The binder covers a mostly helical patch on orotidine 5'-phosphate decarboxylase, where two neighboring helices and nearby loops present a mix of nonpolar and polar groups.

The target's sequence: MITKLIEKIKQKKAPVCVGLDPMPSFIPEHIKIQSYDEFGAGLKGAAQAVLRFNKEIIDNIYDLIPAVKPQAAMYEQLGPEGMKVYAETIEYCHKKGLIVIGDVKRGDIGSTCEAYATGHIGEIEIGSMTYSGFDTDMITVNPYTGSDGIIPFLNACNKYDKGIFVLVKTSNPSSGEFQDIEAGGRALYEHVGKKVAEWGSLSMDGYYSNVGAVVGATFPEVIKKLRKLMPYTYFLVPGYGAQGAGAAELKYCFNDDGLGAIINSSRGIIAAYKSEKYKNKFSSREFAEASRLAVSDMIKDISSAAGRGD

The starting design, a 72-residue helical minibinder: MSEQEVISEFLKLHFKVRVYMPENKKGNPENLKEFKRLARKFIDLIQNGGSREEFLELLEELKEFYKKLKES

Modelled complex:
Amino acid sequence: MITKLIEKIKQKKAPVCVGLDPMPSFIPEHIKIQSYDEFGAGLKGAAQAVLRFNKEIIDNIYDLIPAVKPQAAMYEQLGPEGMKVYAETIEYCHKKGLIVIGDVKRGDIGSTCEAYATGHIGEIEIGSMTYSGFDTDMITVNPYTGSDGIIPFLNACNKYDKGIFVLVKTSNPSSGEFQDIEAGGRALYEHVGKKVAEWGSLSMDGYYSNVGAVVGATFPEVIKKLRKLMPYTYFLVPGYGAQGAGAAELKYCFNDDGLGAIINSSRGIIAAYKSEKYKNKFSSREFAEASRLAVSDMIKDISSAAGRGD
Amino acid sequence: MSEQEVISEFLKLHFKVRVYMPENKKGNPENLKEFKRLARKFIDLIQNGGSREEFLELLEELKEFYKKLKES
Repeated sequence: MITKLIEKIKQKKAPVCVGLDPMPSFIPEHIKIQSYDEFGAGLKGAAQAVLRFNKEIIDNIYDLIPAVKPQAAMYEQLGPEGMKVYAETIEYCHKKGLIVIGDVKRGDIGSTCEAYATGHIGEIEIGSMTYSGFDTDMITVNPYTGSDGIIPFLNACNKYDKGIFVLVKTSNPSSGEFQDIEAGGRALYEHVGKKVAEWGSLSMDGYYSNVGAVVGATFPEVIKKLRKLMPYTYFLVPGYGAQGAGAAELKYCFNDDGLGAIINSSRGIIAAYKSEKYKNKFSSREFAEASRLAVSDMIKDISSAAGRGD
Repeated sequence: MSEQEVISEFLKLHFKVRVYMPENKKGNPENLKEFKRLARKFIDLIQNGGSREEFLELLEELKEFYKKLKES
């Protein structure tokens, strides 16, 4: 799986992922009105507004980027109608040739963990036929339950050519409350990173592993330490633009080969038309054009950090 | 060694072998095939609830593989 992601990154010349995390306030009024008129002003109409919003964004950016990351929570909050749209969004992204990272943060043990792996990155046999649930290429997972809560996902990775990103250090202000707790002279996030490197050896795909890590952009010294600890691990890096995190801080995410990381932006792309940087150039009807310019600007900013000078 | 300790030692050693092979030019197709076979066997034991004795046997296979890599 990770080799396919790397090939797309090279083809698009962009180590960039766009988070499809549509909050209700991100969706322009004309999209809401159109969807509510067609489907009603309830859960179905709200979910269809999300789908329409996502399709216009994807249509305007798919040629610039290798991957998207839909956040399941934004769809789950709309119930079954939202989860249909989550599935339809994945299908549409695949039609456009994108790698899809399901940001589901699943974590469990035993047969429950296997069921999550089957539903998101695997296949299920029913009678003589096989089916996929959500059919994402990769998902985010929580390491809290340890090795027997991760290994079932690795089995799916090897069997179906899929990948995972394990939470190691998150970008949020409160991440230090648990992740920075020291045990045996090391922070908890370092212990998790070491396990991710070990687990990753079970699912190698060329130089890199199908087992990646979530590493927040907001802690440059943490990034630098984790890059050394996890040399064969791909980083999914949230928090670009947060608290002044830019290209200079992100250079430590990459190995000497210019690979090893994909940088995520969500609000800064999909709600770019509302931001101070772009709001005077684009109307709310031009929200997807604003997203395209924001992606282009991000690619330019990140490319110098990856050592790719073009 | 407890079952948990055997599992932990396998993971540590398997990663150590992953570091060793590229740094020592031992990452040929035959060695990569054996490395992946040992990983698959470990995953299968975890999924199917393998015994402590089965994990110990697999750990010894990995130790022997690593020994052969160092001698070649």

The structures here are all modeled, so read every effect on binding as a prediction. Each swap is made in the binder and judged against the current lead, initially the starting design. Residues numbered above 100 belong to the target.

Does glutamine in place of Leu11, which rests against the target's Trp199 and Leu202, cost us binding? Yes, predicted binding falls sharply, and no reliable complex emerges. A polar amide probably makes a poor partner for these greasy side chains.

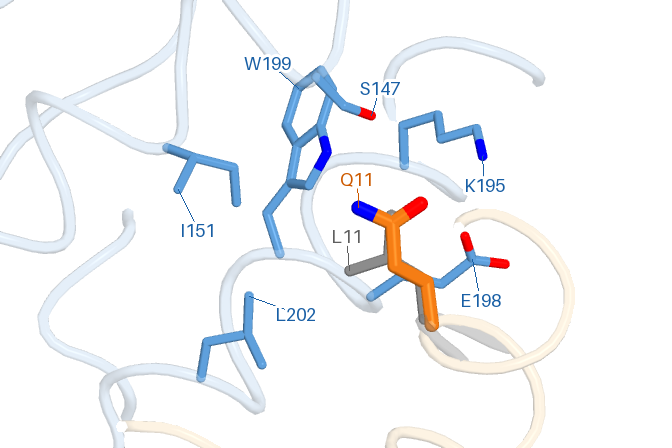
Glutamine in place of Leu11 near Trp199 and Leu202, overlaid on the earlier pose, with the old side chain gray, the new one orange and target residues blue. Throughout, dashed lines are the polar contacts of just the one model drawn; some don't hold up in repeat predictions, and the text doesn't count them.

What would you estimate for isoleucine, glutamate and asparagine in place of Lys12, Phe15 and Arg18? Lys12 grazes the target's Glu198, while Phe15 lies on Ala197, Glu198, Ser201 and Tyr232. Arg18 contacts Met204 and Tyr232 and hydrogen-bonds to Tyr207's backbone. The trio likely impairs binding severely. Its placement is uncertain; an acid beside Glu198 is suspect, but we cannot separate the swaps.

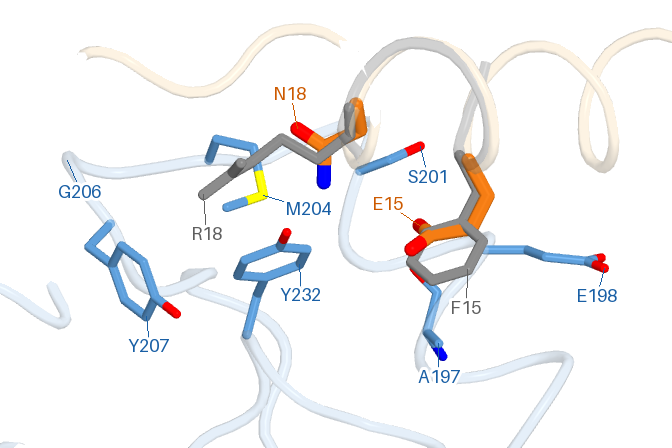
Glutamate and asparagine in place of Phe15 and Arg18, overlaid on the earlier pose near Glu198, Tyr207 and Tyr232.

Is binding preserved with histidine in place of Ile43, which sits against the target's Ile151 and Asn155? No, it is predicted to be greatly reduced, with no dependable pose. A flat, polar ring may fit badly where a branched hydrocarbon meets Ile151.

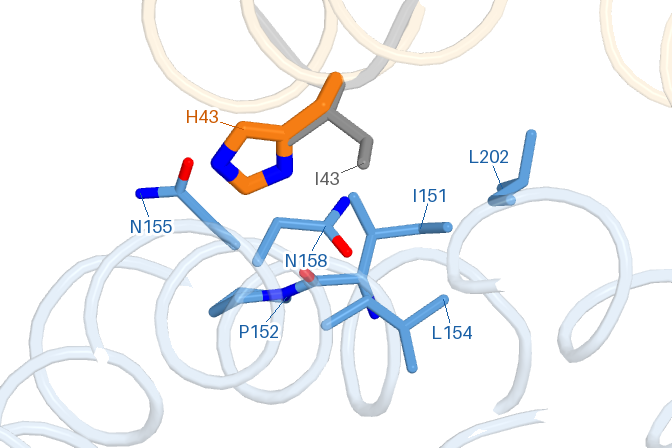
Histidine in place of Ile43, overlaid on the earlier pose near Ile151 and Asn155.

Do we pay anything for isoleucine in place of Ala39, which touches the target's Leu202? Yes, a large predicted loss, and the binder finds no clear position. Both residues are nonpolar, so the likely trouble is lack of room.

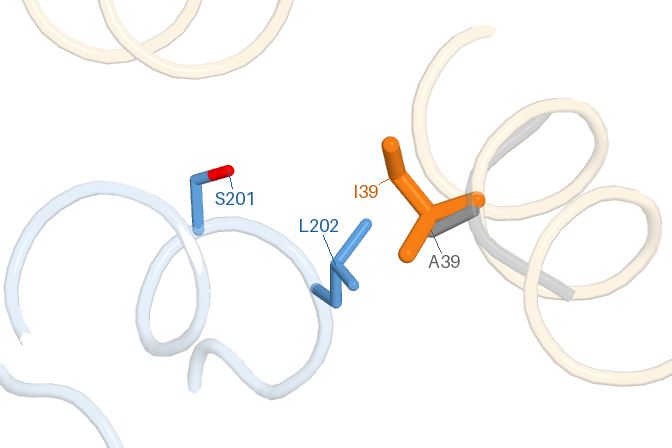
Isoleucine in place of Ala39, overlaid on the earlier pose near Ser201 and Leu202.

Would isoleucine in place of Leu11 improve, impair or maintain binding at the target's Trp199 and Leu202? It likely impairs it heavily, leaving the complex unresolved. These residues are isomers, which suggests that shape matters: isoleucine branches nearer the backbone and suits helices less well.

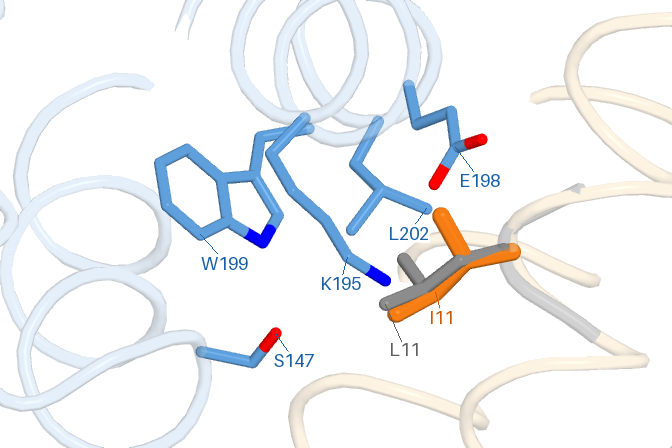
Isoleucine in place of Leu11, overlaid on the earlier pose near Trp199 and Leu202.

Does binding survive tyrosines in place of Phe10 and Leu11, with leucine in place of Phe15? Phe10 only brushes the target's Leu202, Leu11 meets Trp199 and Leu202, and Phe15 reaches from Ala197 to Tyr232. No, it is computed to drop steeply, without a trustworthy pose. Crowding at 11 or losing the ring at 15 could each contribute.

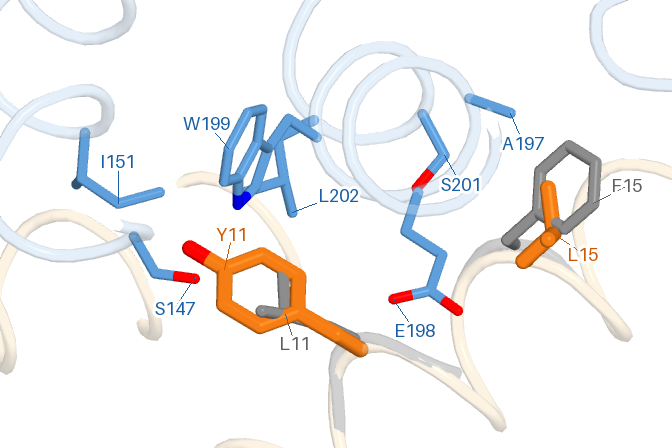
Tyrosine and leucine in place of Leu11 and Phe15, overlaid on the earlier pose near Glu198, Trp199 and Leu202.

Is there a price for aspartate in place of Phe15, whose ring covers the target's Ala197, Glu198, Ser201 and Tyr232? Yes, predicted binding is far weaker, and no convincing arrangement forms. Aspartate probably leaves that surface bare while bringing negative charge toward Glu198.

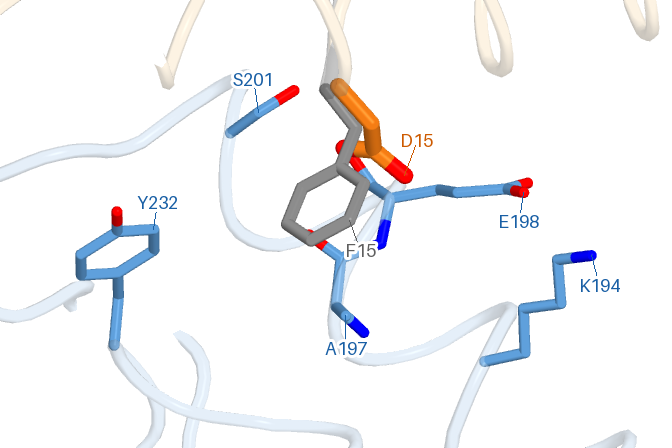
Aspartate in place of Phe15, overlaid on the earlier pose near Ala197, Glu198 and Tyr232.

How would you rate lysine in place of Leu11, the partner of the target's Trp199 and Leu202? It likely impairs binding greatly, and the docking is unreliable. Burying a charge is costly, and the variants together suggest this site wants both leucine's shape and its nonpolar character.

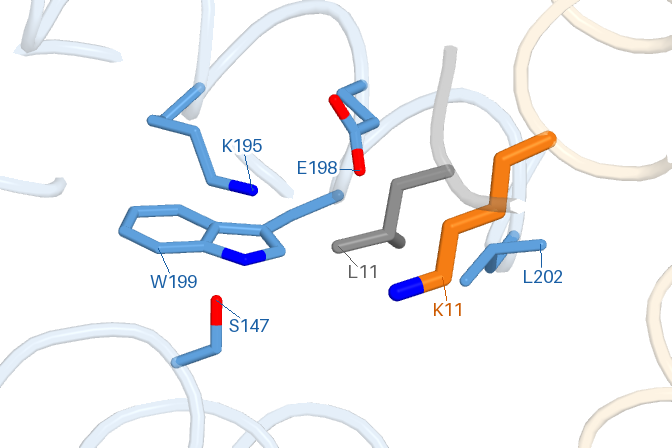
Lysine in place of Leu11, near Glu198, Trp199 and Leu202.

Is binding retained with glycine in place of His14, which hydrogen-bonds to the target's Ser201 and leans on it and Leu202? No, the prediction is plainly weaker. Gly14 scarcely reaches Ser201. The binder's Leu11 picks up Glu198 and Phe35 picks up Ser201, but Phe15 loses Ser201 and Gln47 loses Pro152. The missing hydrogen bond and packing probably matter, and glycine may loosen the helix.

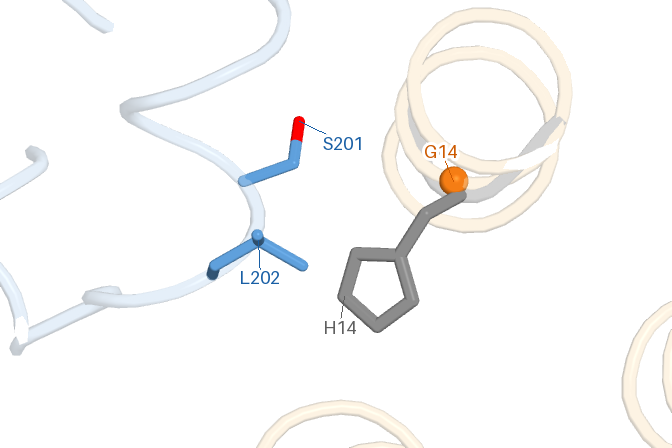
Glycine in place of His14, near Ser201 and Leu202.

Do alanine, histidine and valine in place of Phe15, Ala39 and Ile46 cost us anything? The originals touch, respectively, the target's patch around Glu198 and Tyr232, its Leu202 and its Ile151. Yes, the predicted loss is large, with no settled pose. Positions 15 and 46 shrink while 39 grows, and any of these could be responsible.

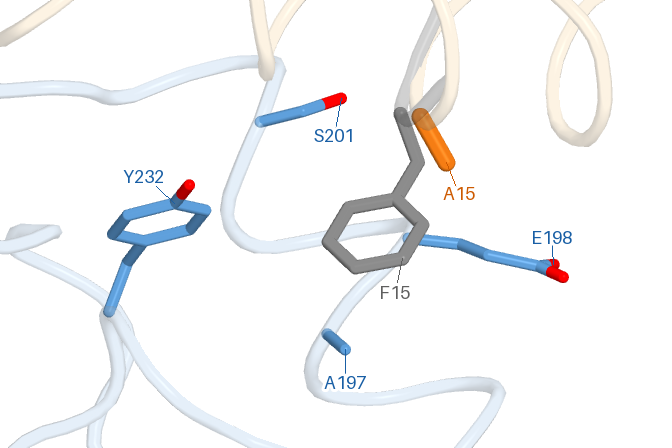
Alanine in place of Phe15, overlaid on the earlier pose near Ala197, Glu198 and Tyr232.

What is your estimate for valine in place of Pro22, which only skims the target's Tyr232? It likely improves binding greatly, and this variant becomes the current lead. Val22 settles against Tyr232, the binder's Arg18 adds a hydrogen bond to Gly206's backbone, and Ile43 reaches Leu202. Removing proline may let the end of the first helix seat better, while valine offers the ring a nonpolar partner.

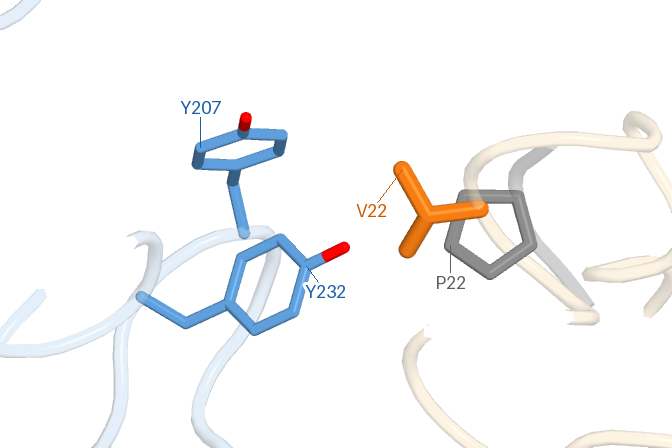
Valine in place of Pro22, near Tyr207 and Tyr232.

Is binding preserved with histidine in place of Phe15, still lying on the target's Ala197, Glu198, Ser201 and Tyr232? No, it is predicted to be reduced. His15 hydrogen-bonds to Ala197's backbone and keeps Ala197 and Glu198, but gives up Ser201 and Tyr232. The binder's Arg18 also loses Tyr232, and Ile43 loses Leu202. The new bond apparently cannot repay the coverage of a larger, less polar ring.

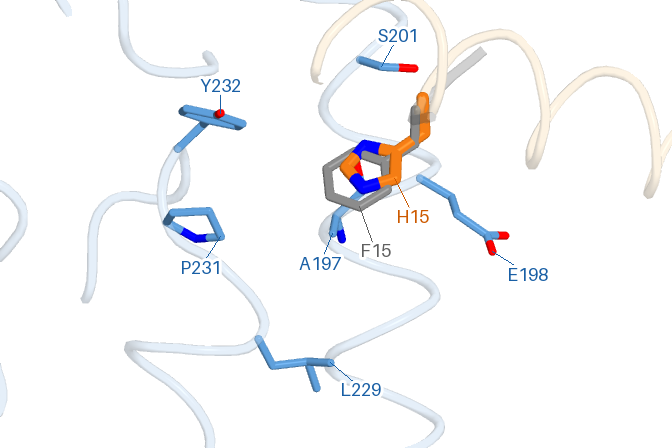
Histidine in place of Phe15, near Ala197, Glu198 and Tyr232.

Does leucine in place of Gln47 cost binding, when the glutamine hydrogen-bonds to the target's Glu114 and touches Pro152? No, it gains predicted binding, and the swap joins the current lead. Leu47 nestles against Pro152 and Asn155, while the binder's Phe15 reaches Pro231 and Phe35 reaches Ser201. Nonpolar packing here seems worth more than a hydrogen bond that water could also supply.

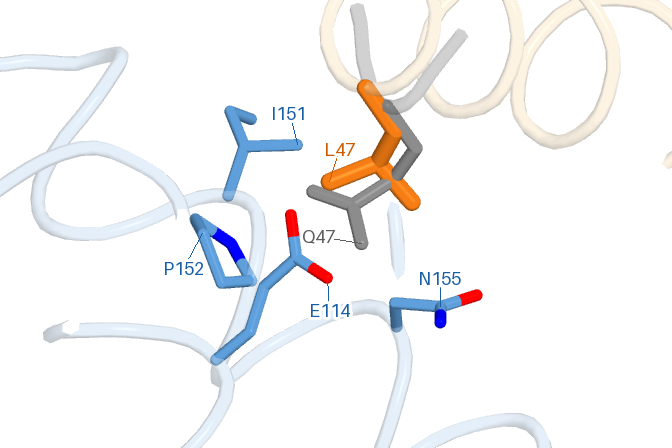
Leucine in place of Gln47, near Glu114, Pro152 and Asn155.

Would tyrosine in place of Phe15, which now touches the target's Pro231 besides its usual partners, improve, impair or maintain binding? It likely maintains it, and the current lead stays. Tyr15 keeps Ala197, Glu198, Ser201 and Tyr232, losing only Pro231. The shared six-membered ring seems to do the work.

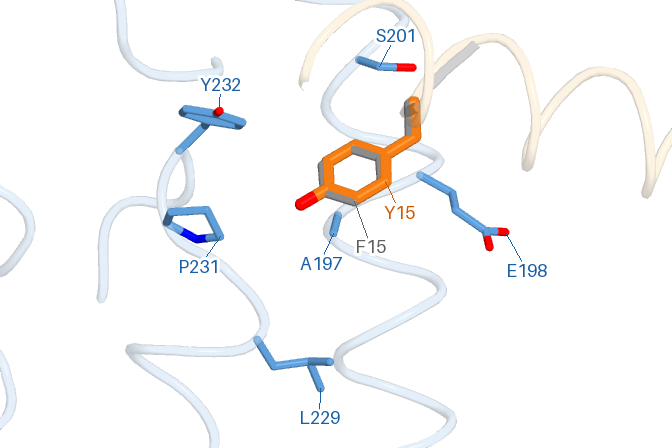
Tyrosine in place of Phe15, near Glu198, Pro231 and Tyr232.

Does binding hold with tyrosine in place of Arg18, which lies on the target's Met204 and Tyr232 and hydrogen-bonds to the backbone of Gly206 and Tyr207? Yes, it is essentially preserved in the prediction, and the swap is not adopted. Tyr18 reproduces those interactions, though the binder's Phe15 slips off Pro231. Reach and hydrogen bonding appear to matter more than charge.

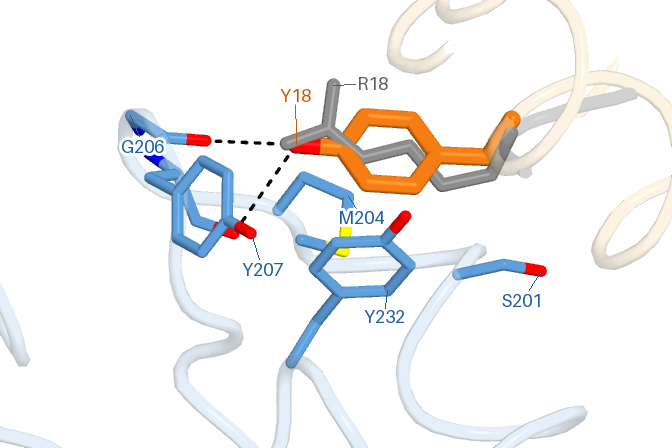
Tyrosine in place of Arg18, near Met204, Gly206, Tyr207 and Tyr232.

Do we lose anything with tyrosine, glutamine and phenylalanine in place of Arg18, Arg40 and Ile46? Arg18 holds the target's loops around Tyr207 and Tyr232, Arg40 hydrogen-bonds to Asn155, and Ile46 touches Ile151. No, predicted binding improves, and all three enter the current lead. Tyr18 keeps the loop interactions, Gln40 bonds to Asn155 and Asn158, Phe46 spreads across Ser147, Asp148 and Ile151, and the binder's Leu47 gains Ile151. Since Tyr18 alone changed little, the gain probably involves the amide's extra bonding, the ring's wider coverage, or both.

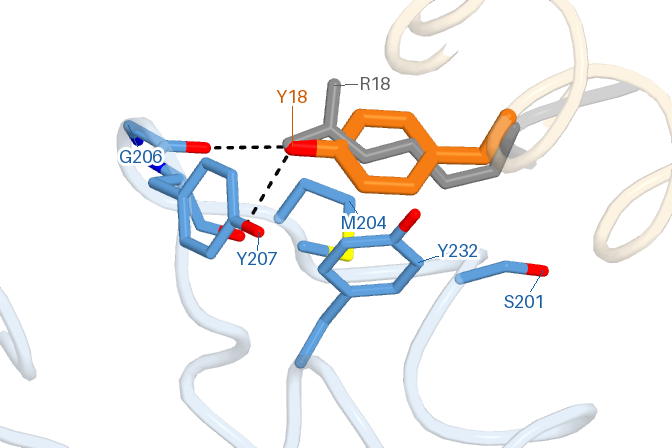
Tyrosine in place of Arg18, near Met204, Gly206 and Tyr207.

Which way would tyrosine, serine and phenylalanine in place of Phe15, Val19 and Tyr66 move binding? Phe15 covers the target's Ala197, Glu198, Ser201 and Tyr232, Val19 grazes Tyr232, and Tyr66 makes no lasting contact. They likely maintain it, so the current lead stands. Each new residue behaves like its predecessor, consistent with a conserved ring and two peripheral swaps.

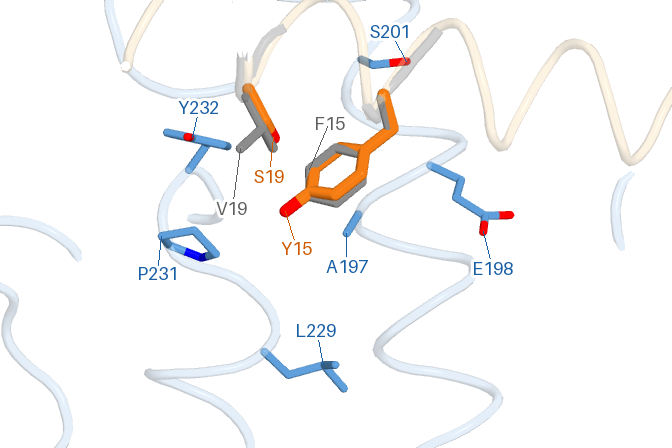
Tyrosine and serine in place of Phe15 and Val19, near Glu198, Ser201 and Tyr232.

The best design overall carries Val22, Leu47, Tyr18, Gln40 and Phe46. It is predicted to bind far better than the start, with a confidently modeled interface.

Its sequence: MSEQEVISEFLKLHFKVYVYMVENKKGNPENLKEFKRLAQKFIDLFLNGGSREEFLELLEELKEFYKKLKES

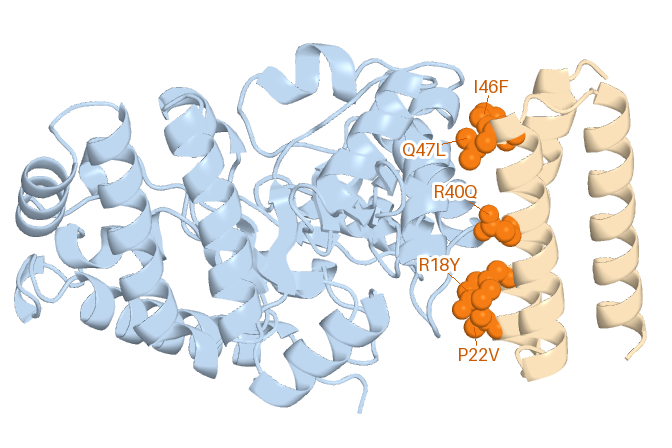
The final complex, with the target pale blue, the binder pale orange and side chains that differ from the start as orange spheres.

So what does this target want? The predictions favor a snug nonpolar core around its Leu202, Trp199 and Ile151, built from the binder's Leu11, a small Ala39, Phe42 and Ile43. Beside that core, they favor His14 bonding to the target's Ser201, and phenylalanine or tyrosine at 15 spanning Ala197 to Tyr232.

Toward the target's loops, they favor arginine or tyrosine at 18 to reach the backbone of Gly206 and Tyr207, and valine over proline at 22 against Tyr232. On the binder's second helix, they favor leucine at 47 over the target's Pro152, with Gln40 and Phe46 supported only in combination. They argue against polar, charged or reshaped residues at 11, small or acidic ones at 15, glycine at 14, bulk at 39 and histidine at 43.